The target is a bacterial phosphoribosyl-AMP cyclohydrolase, an enzyme of histidine biosynthesis.

Target sequence: MRPDFERNGGLIRVIAQDAVTYEVLMDAFMSEEAFDETMRTGRVVYYSRSRMRIWRKGEESGHVQLVRSIRINCNRDALLILVEQVGLAACHDGYRSCYYREITDDGWKVISERVFDPQVVYGKKGT

The binder is an antibody Fv, with its heavy and light chains each numbered sequentially.

Starting design: VH: QVQLQQPGTELVKPGASVKLSCKASGYTFTFYADHWVKQRPGQGLEWIGHIIDLVDLINYNEKFKRMATLTVDKSSSTAYMQLSSLTSEDSAVYYCARNGLTQLGAMEYWGQGTSVTVSS VL: EIQMTQTTSSLSASLGDRVTISCRASQDVYGFLNWYQQKPDGTVKLLIYYASRLYSGVPSRFSGSGSGTDYSLTISNLEQEDIATYFCQQYYSPEYTFGGGTKLEIK

Structure prediction before any mutation:
């Protein structure tokens, strides 16, 4: 059984979730070629819609997403991939997760801690 | 403990075909990728191809694409490689190897190899 | 296809030595490289995956390193059971390729 790439014009959605903490890290799209490479290498490979090409996330930085589990939805047009995220951040903005904003009564609020916080590292004294 | 069982030897005449088997035991998962590797006497390892039957994915080394055919029998947990039109250059040890989902891209478990001899 | 070169085909060392085995790819393989050990009886085992990850049950005296086109396997505190041939293998391209192997002998 393969994902149904034809349902949504040749792409499926992929949700990457931390295999240990179960934090949802990001979502993106996968072409059939990206799926086959993911299955071949054990790194998650995406398709970038904005660049219209295969996106080998972390290839240059080493911050790849290593496959630990693959789940498919009931329509076979989306994957949930439990990953080992190599490196500290899945998100370009420096957060572990791309889902770091929450809507509140006071608007959008950043609710996730940064992967690296200089005040936590340098500013804290033991009591 | 996972074991991949291969026949020890196969004697084959030039021009014939052989179907090599690789039976897994102690492997309790449904997902697996099965690889085949050739090694001529005193030579290095050469990847022939792999099959991930669960997702209908087969990849061959282009060098072997015309002579090797990979299949699996899920009910017996046995992988097969058929080699056709054999010559003396095909005399080698043929290994099977298997990996699960958490070790994609690696050959995690290996058989002991089948020594194929092609002679008249 | 990606050519994998192990320039040293044979290496001699003493028990307790630290040895390093090199592997070079014809193009960047981005760390998608494994190391295998083949004993004299033909038994093959995975040692290192993803360039530097130690496979479960492999002694910690084995380590892998490298990036780009240049990768290494290091064996610290060499033991008699480490007599074997060592192969690198890339899995970046659809056609996996092995290096030619480095045979390790004990003096």

The site includes a target helix carrying F35, D36, M39, R40 and T41, with neighbouring loops and strands. All structures and binding outcomes here are computational estimates, and none has been measured. Each trial makes replacements in the reference, the best design so far.

## Trial 1

Briefly: what do light Y30S, F32L and E95S do to binding?

Result: They are predicted to impair it greatly. In the reference, light Y30 rests against target E59 and light F32 against target R43, while light E95 has no stable contact. The variant yields no reliable pose, so the cause is unclear.

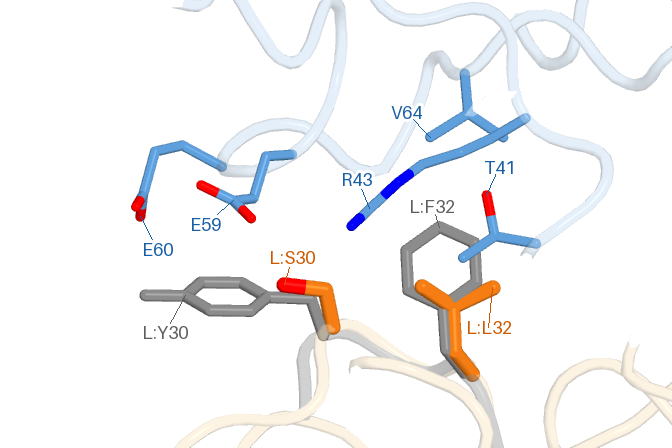
Light Y30S and F32L overlaid on the reference pose near target R43 and E59, with old side chains gray, new ones orange and target residues blue. Dashes in these pictures mark polar contacts in a single prediction; some don't hold up in repeat predictions, and the text doesn't count them.

## Trial 2

Can you tell whether heavy V55E with light R53M compromises binding?

Result: Yes, predicted binding is severely compromised. Heavy V55 lies against target F35 and M39, and light R53 forms a salt bridge with target E84. The variant cannot be placed confidently, but putting charge on a greasy patch and removing an ion pair could both hurt.

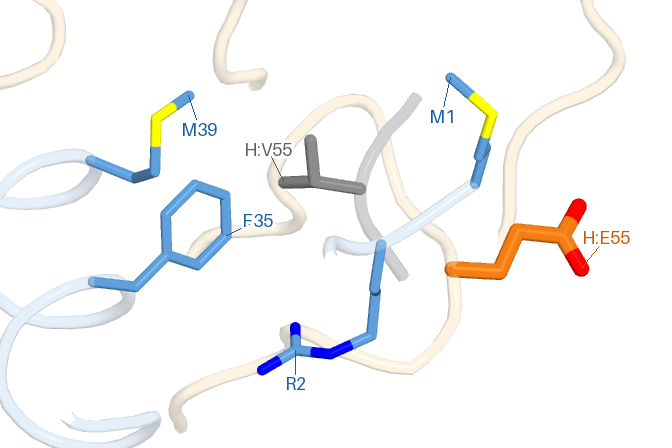
Heavy V55E overlaid on the reference pose near target F35 and M39.

## Trial 3

A quick check on heavy L104G with light P94K: gain, loss or wash?

Result: A large predicted gain, and this becomes the reference. Heavy L104 touched target M39, G42 and V67, whereas glycine only skims R40, T41 and G42. Light K94 meets target R40, as proline did. Heavy T102 gains contact with target R68, and heavy D56 leaves target R2. Less bulk may let the heavy loop settle, though neither replacement is tested alone.

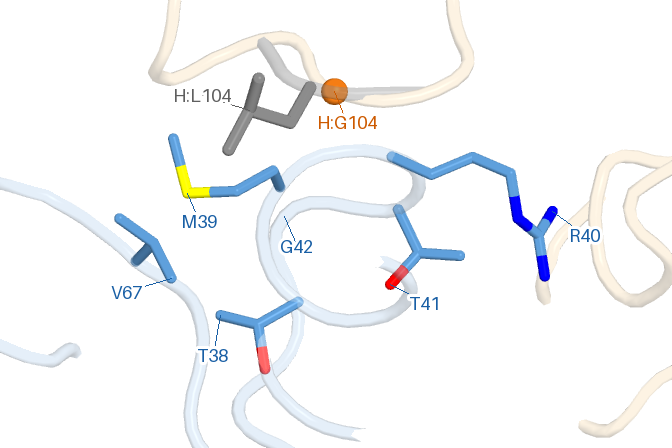
Heavy L104G beside target M39, G42 and V67.

## Trial 4

If we swap in heavy F31L, heavy I52F and light Y30L, does the binder hold on differently?

Result: Yes, its modelled hold is far weaker. Heavy L31 and light L30 keep their respective partners, target M39 and E59, and heavy F52 leans more fully on M39. Light Y92 stops packing against target E59, but the contacts hardly explain so large a loss.

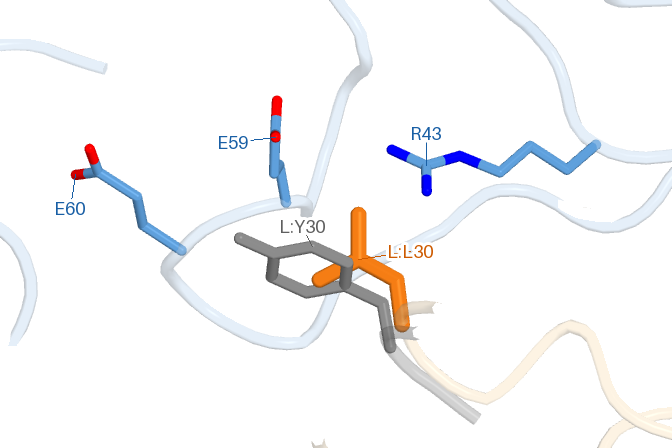
Light Y30L near target R43, E59 and E60.

## Trial 5

Would heavy G104N with light R53K disrupt binding?

Result: Yes, predicted binding is badly disrupted. The pose shifts: light K53 pairs with target E33 instead of E84, heavy N104 grazes target M52, and light Y91 loses its backbone hydrogen bond to target R40. Keeping a positive charge does not guarantee keeping its partner.

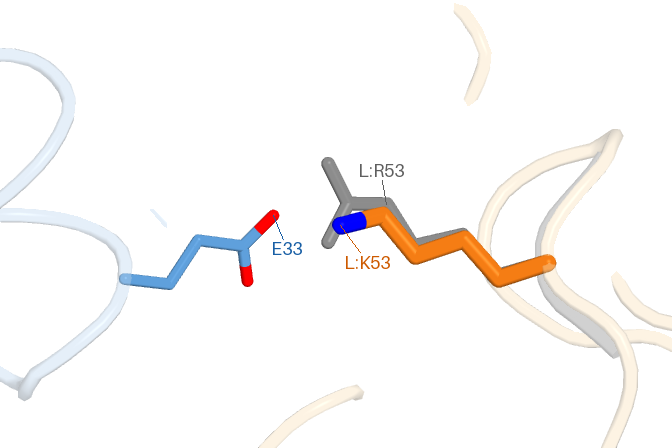
Light R53K near target E33, with the old binder overlaid on the new pose.

## Trial 6

Would you expect heavy T102P with light Y92D to loosen the hold?

Result: Yes, it loosens in the model. Heavy P102 still meets target R68. Light D92 keeps the backbone bond to target R40 but loses tyrosine's packing against R43 and E59 and its hydrogen bond to E59. An acid may be unwelcome near that glutamate.

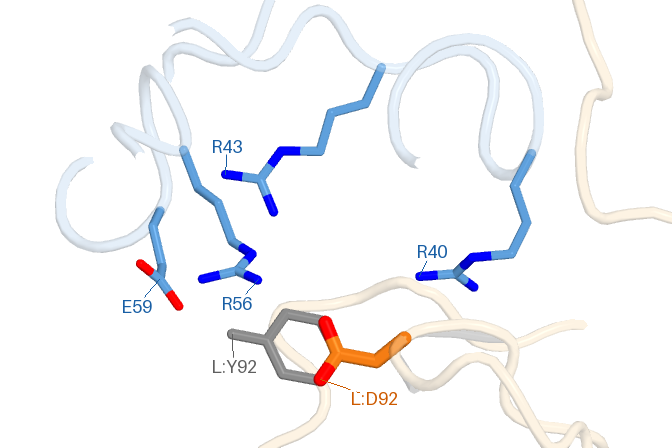
Light Y92D near target R40, R43 and E59.

## Trial 7

Briefly: how do heavy F31G and light Y30R affect binding?

Result: They impair predicted binding sharply. Heavy G31 gives up phenylalanine's contact with target M39. Light R30 forms salt bridges with target E59 and E60, but in a different pose, so attractive charge pairs need not mean a better interface.

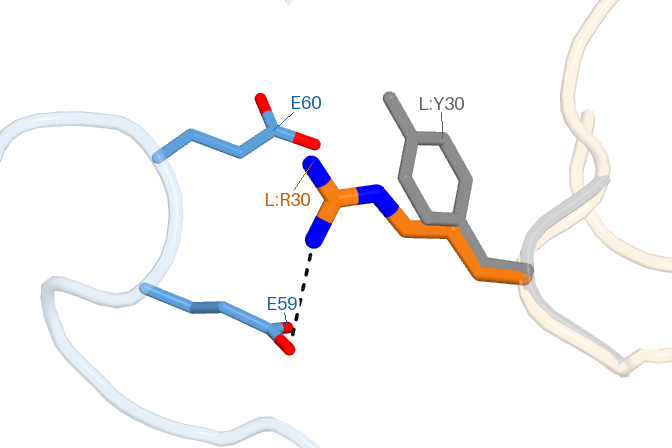
Light Y30R near target E59 and E60, with the old binder overlaid on the new pose.

## Trial 8

Can you tell whether heavy L54A with light Y30S and F32L compromises binding?

Result: It doesn't; predicted binding strengthens, and this becomes the reference. Light S30 trades packing on target E59 for hydrogen bonding to R43, and light L32 touches target T41 as well as R43. Heavy A54 keeps the backbone bond to target M1, which needs no long side chain. Heavy Y32 now packs against target M39 and bonds to its backbone, while light Y92 loses its packing against target E59.

The same light pair fared poorly in trial 1, with E95S and without the later heavy L104G, heavy L54A and light P94K. Context evidently matters.

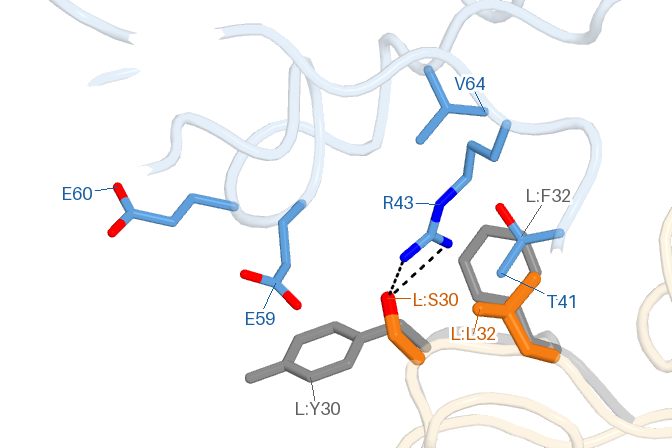
Light Y30S and F32L near target T41, R43 and E59.

## Trial 9

A quick check on heavy T102K with light Y91F: gain, loss or wash?

Result: A large predicted loss. Heavy T102 sits against target R68, where lysine might be repelled. Light Y91, which touches target T41 and bonds to R40 through backbone, loses only its hydroxyl. Without a dependable pose, blame stays uncertain.

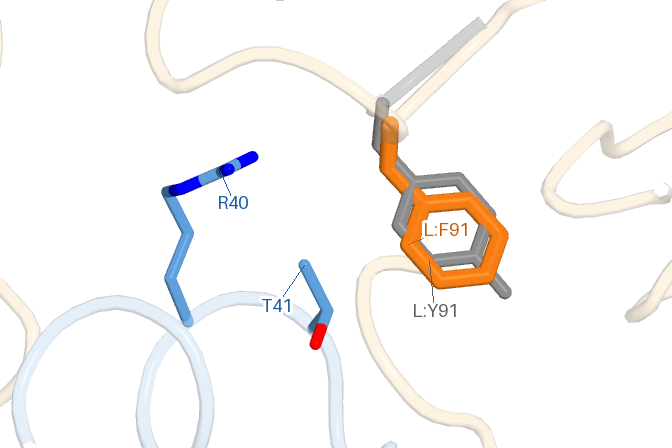
Light Y91F overlaid on the reference pose near target R40 and T41.

## Trial 10

If we swap in heavy V55D, D56R and G105T, does the hold change?

Result: Yes, the binder is predicted to lose much of it. No trustworthy pose emerges. Plausibly, heavy D55 suits target F35 and M39 poorly, heavy R56 repels target R2, which aspartate touches in the reference, and heavy T105 crowds target R40 and T41.

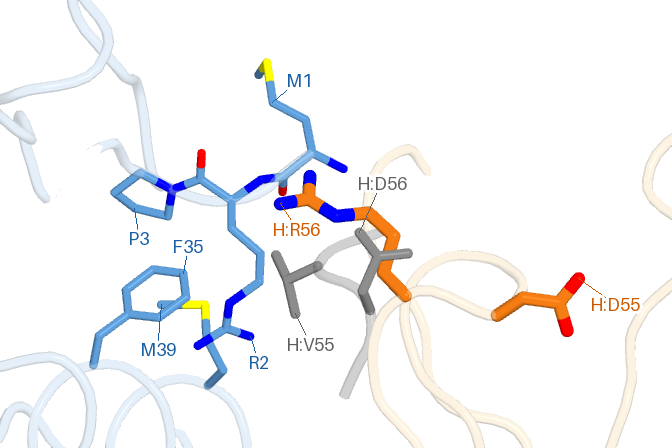
Heavy V55D and D56R overlaid on the reference pose near target R2, F35 and M39.

## Trial 11

Would heavy H50N, heavy D56L and light Y92F disrupt binding?

Result: Yes, severely, by prediction. The replacements remove the histidine against target R40, the acid beside target R2 and the hydroxyl that can bond to target E59. The pose is too uncertain to separate their effects.

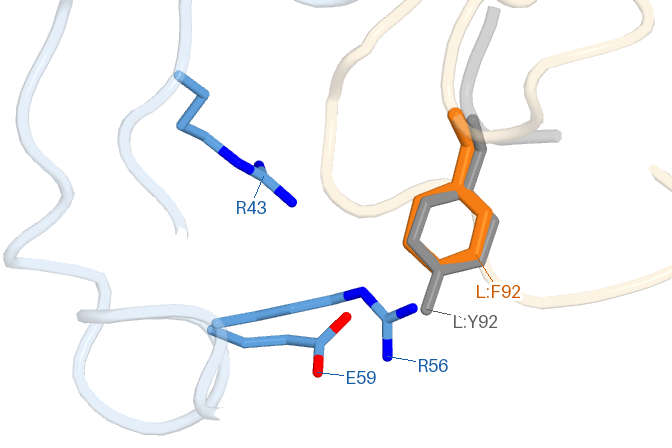
Light Y92F overlaid on the reference pose near target R43, R56 and E59.

## Trial 12

Would you expect heavy V55Y, heavy N59D and light Y92W to loosen the hold?

Result: Yes, the computed hold loosens greatly. Heavy Y55 keeps valine's contacts, and heavy position 59 still only brushes target R40. Light W92 meets target R56 instead of bonding to R40 and E59. Light S30 and Y91 also lose their bonds to target R43 and R40, respectively, suggesting the light chain is unseated.

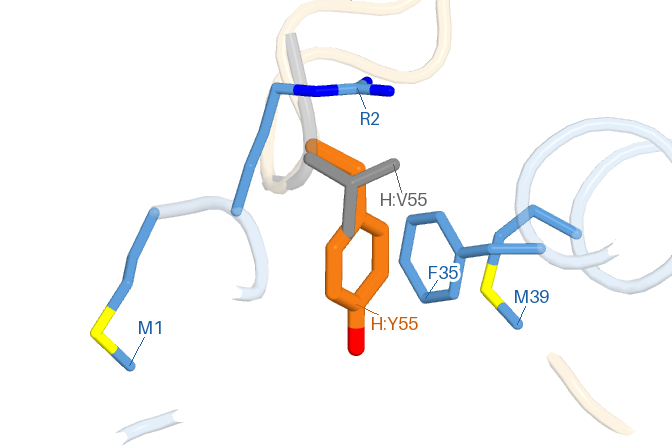
Heavy V55Y beside target R2, F35 and M39.

## Trial 13

Briefly: what about heavy T102Y with light Y91Q and Y92W?

Result: Essentially no predicted effect, so the reference stays. Heavy Y102 still meets target R68. Light Q91 and W92 keep their backbone bonds to target R40, though their positions lose contact with T41 and E59. Heavy F31 and I52 take over from heavy Y32 against target M39. Tryptophan at light 92 is thus tolerable here, perhaps because the R40 bonds survive.

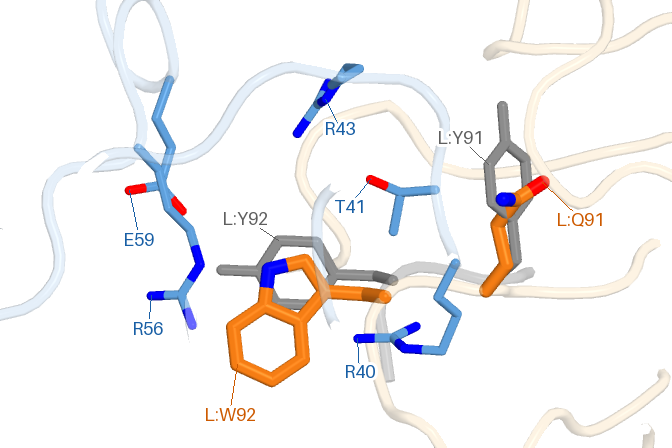
Light Y91Q and Y92W near target R40, T41 and E59.

## Trial 14

Can you tell whether heavy D56F with G104V compromises binding?

Result: Yes, predicted binding suffers greatly. Heavy F56 still touches target R2, and heavy V104 presses on target G42, which glycine only skimmed. The pose shifts, heavy Y32 leaves target M39, and light S30 loses a hydrogen bond to target R43. Valine may be too bulky here.

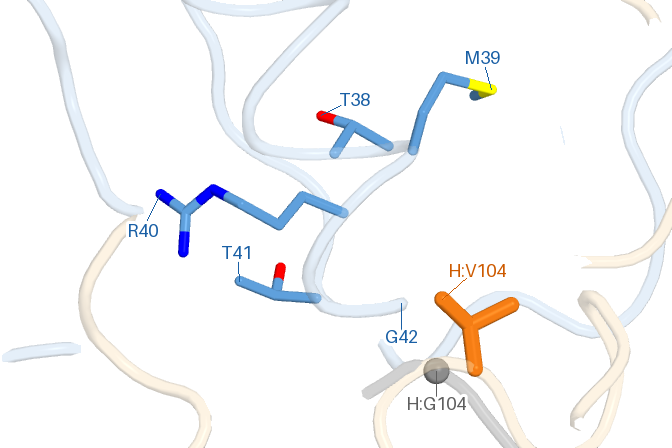
Heavy G104V beside target R40, T41 and G42.

## Trial 15

A quick check on light S30I, Y50K and Y92G: gain, loss or wash?

Result: A large loss in predicted binding. Light I30 keeps only the backbone bond to target R43. Light K50 loses tyrosine's contact with target V64 and brings like charge beside R43. Light G92 no longer bonds to target R40 or E59. A new backbone bond from heavy G105 to target R40 apparently cannot compensate.

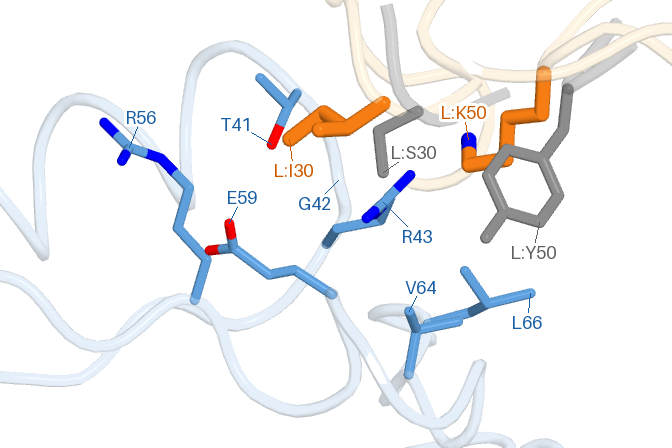
Light S30I and Y50K near target R43, V64 and L66.

## Trial 16

If we swap in heavy G104Q, heavy G105A and light Y96K, does the binder hold on differently?

Result: Yes, its predicted hold weakens. Heavy Q104 reaches target G42 and L66, and heavy A105 meets target T41, where the glycines made only glancing contact. However, light K96 loses tyrosine's packing against target R40, and light Y91 and Y92 lose their backbone bonds to it. Those bonds may matter more than the added packing.

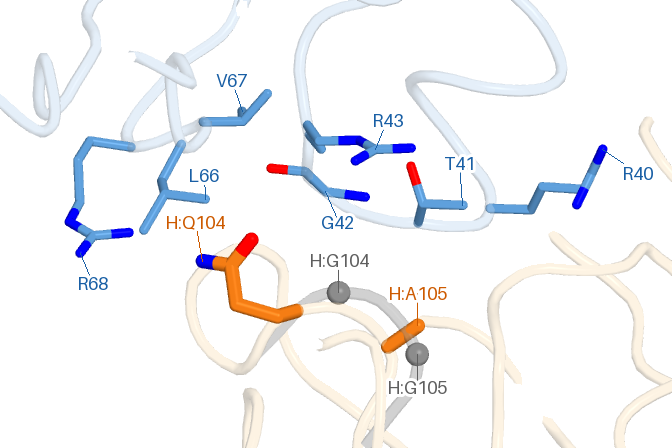
Heavy G104Q and G105A near target T41, G42 and L66.

## What the target wants

The best design comes from trial 8 and carries heavy L54A and L104G with light Y30S, F32L and P94K. Its modelled interface is confident, and its predicted binding is far better than the start's.

Final design: VH: QVQLQQPGTELVKPGASVKLSCKASGYTFTFYADHWVKQRPGQGLEWIGHIIDAVDLINYNEKFKRMATLTVDKSSSTAYMQLSSLTSEDSAVYYCARNGLTQGGAMEYWGQGTSVTVSS VL: EIQMTQTTSSLSASLGDRVTISCRASQDVSGLLNWYQQKPDGTVKLLIYYASRLYSGVPSRFSGSGSGTDYSLTISNLEQEDIATYFCQQYYSKEYTFGGGTKLEIK

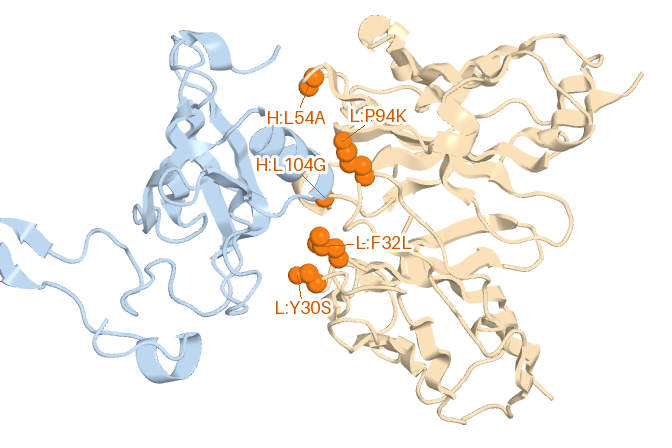
The final complex, with the target pale blue, the binder pale orange and side chains that differ from the start as orange spheres.

Because replacements came in groups, the position-by-position advice is inference. The predictions favor surrounding target R40 with backbone hydrogen bonds from light 91 to 93 and packing from heavy H50, light K94 and light Y96. They favor nonpolar or aromatic surface against target F35 and M39, as heavy V55 and Y32 provide, and a small hydrogen-bonding residue at light 30, with leucine at light 32, beside target R43.

At the edges, they favor keeping heavy D56 by target R2, light Y50 over target V64 and L66, and light R53 paired with target E84. Heavy 104 and 105 fare best as glycines. The predictions argue against bulk there, acids at heavy 55 or light 92, new positive charge beside target R2, R43 or R68, and extra contacts that cost the bonds to R40.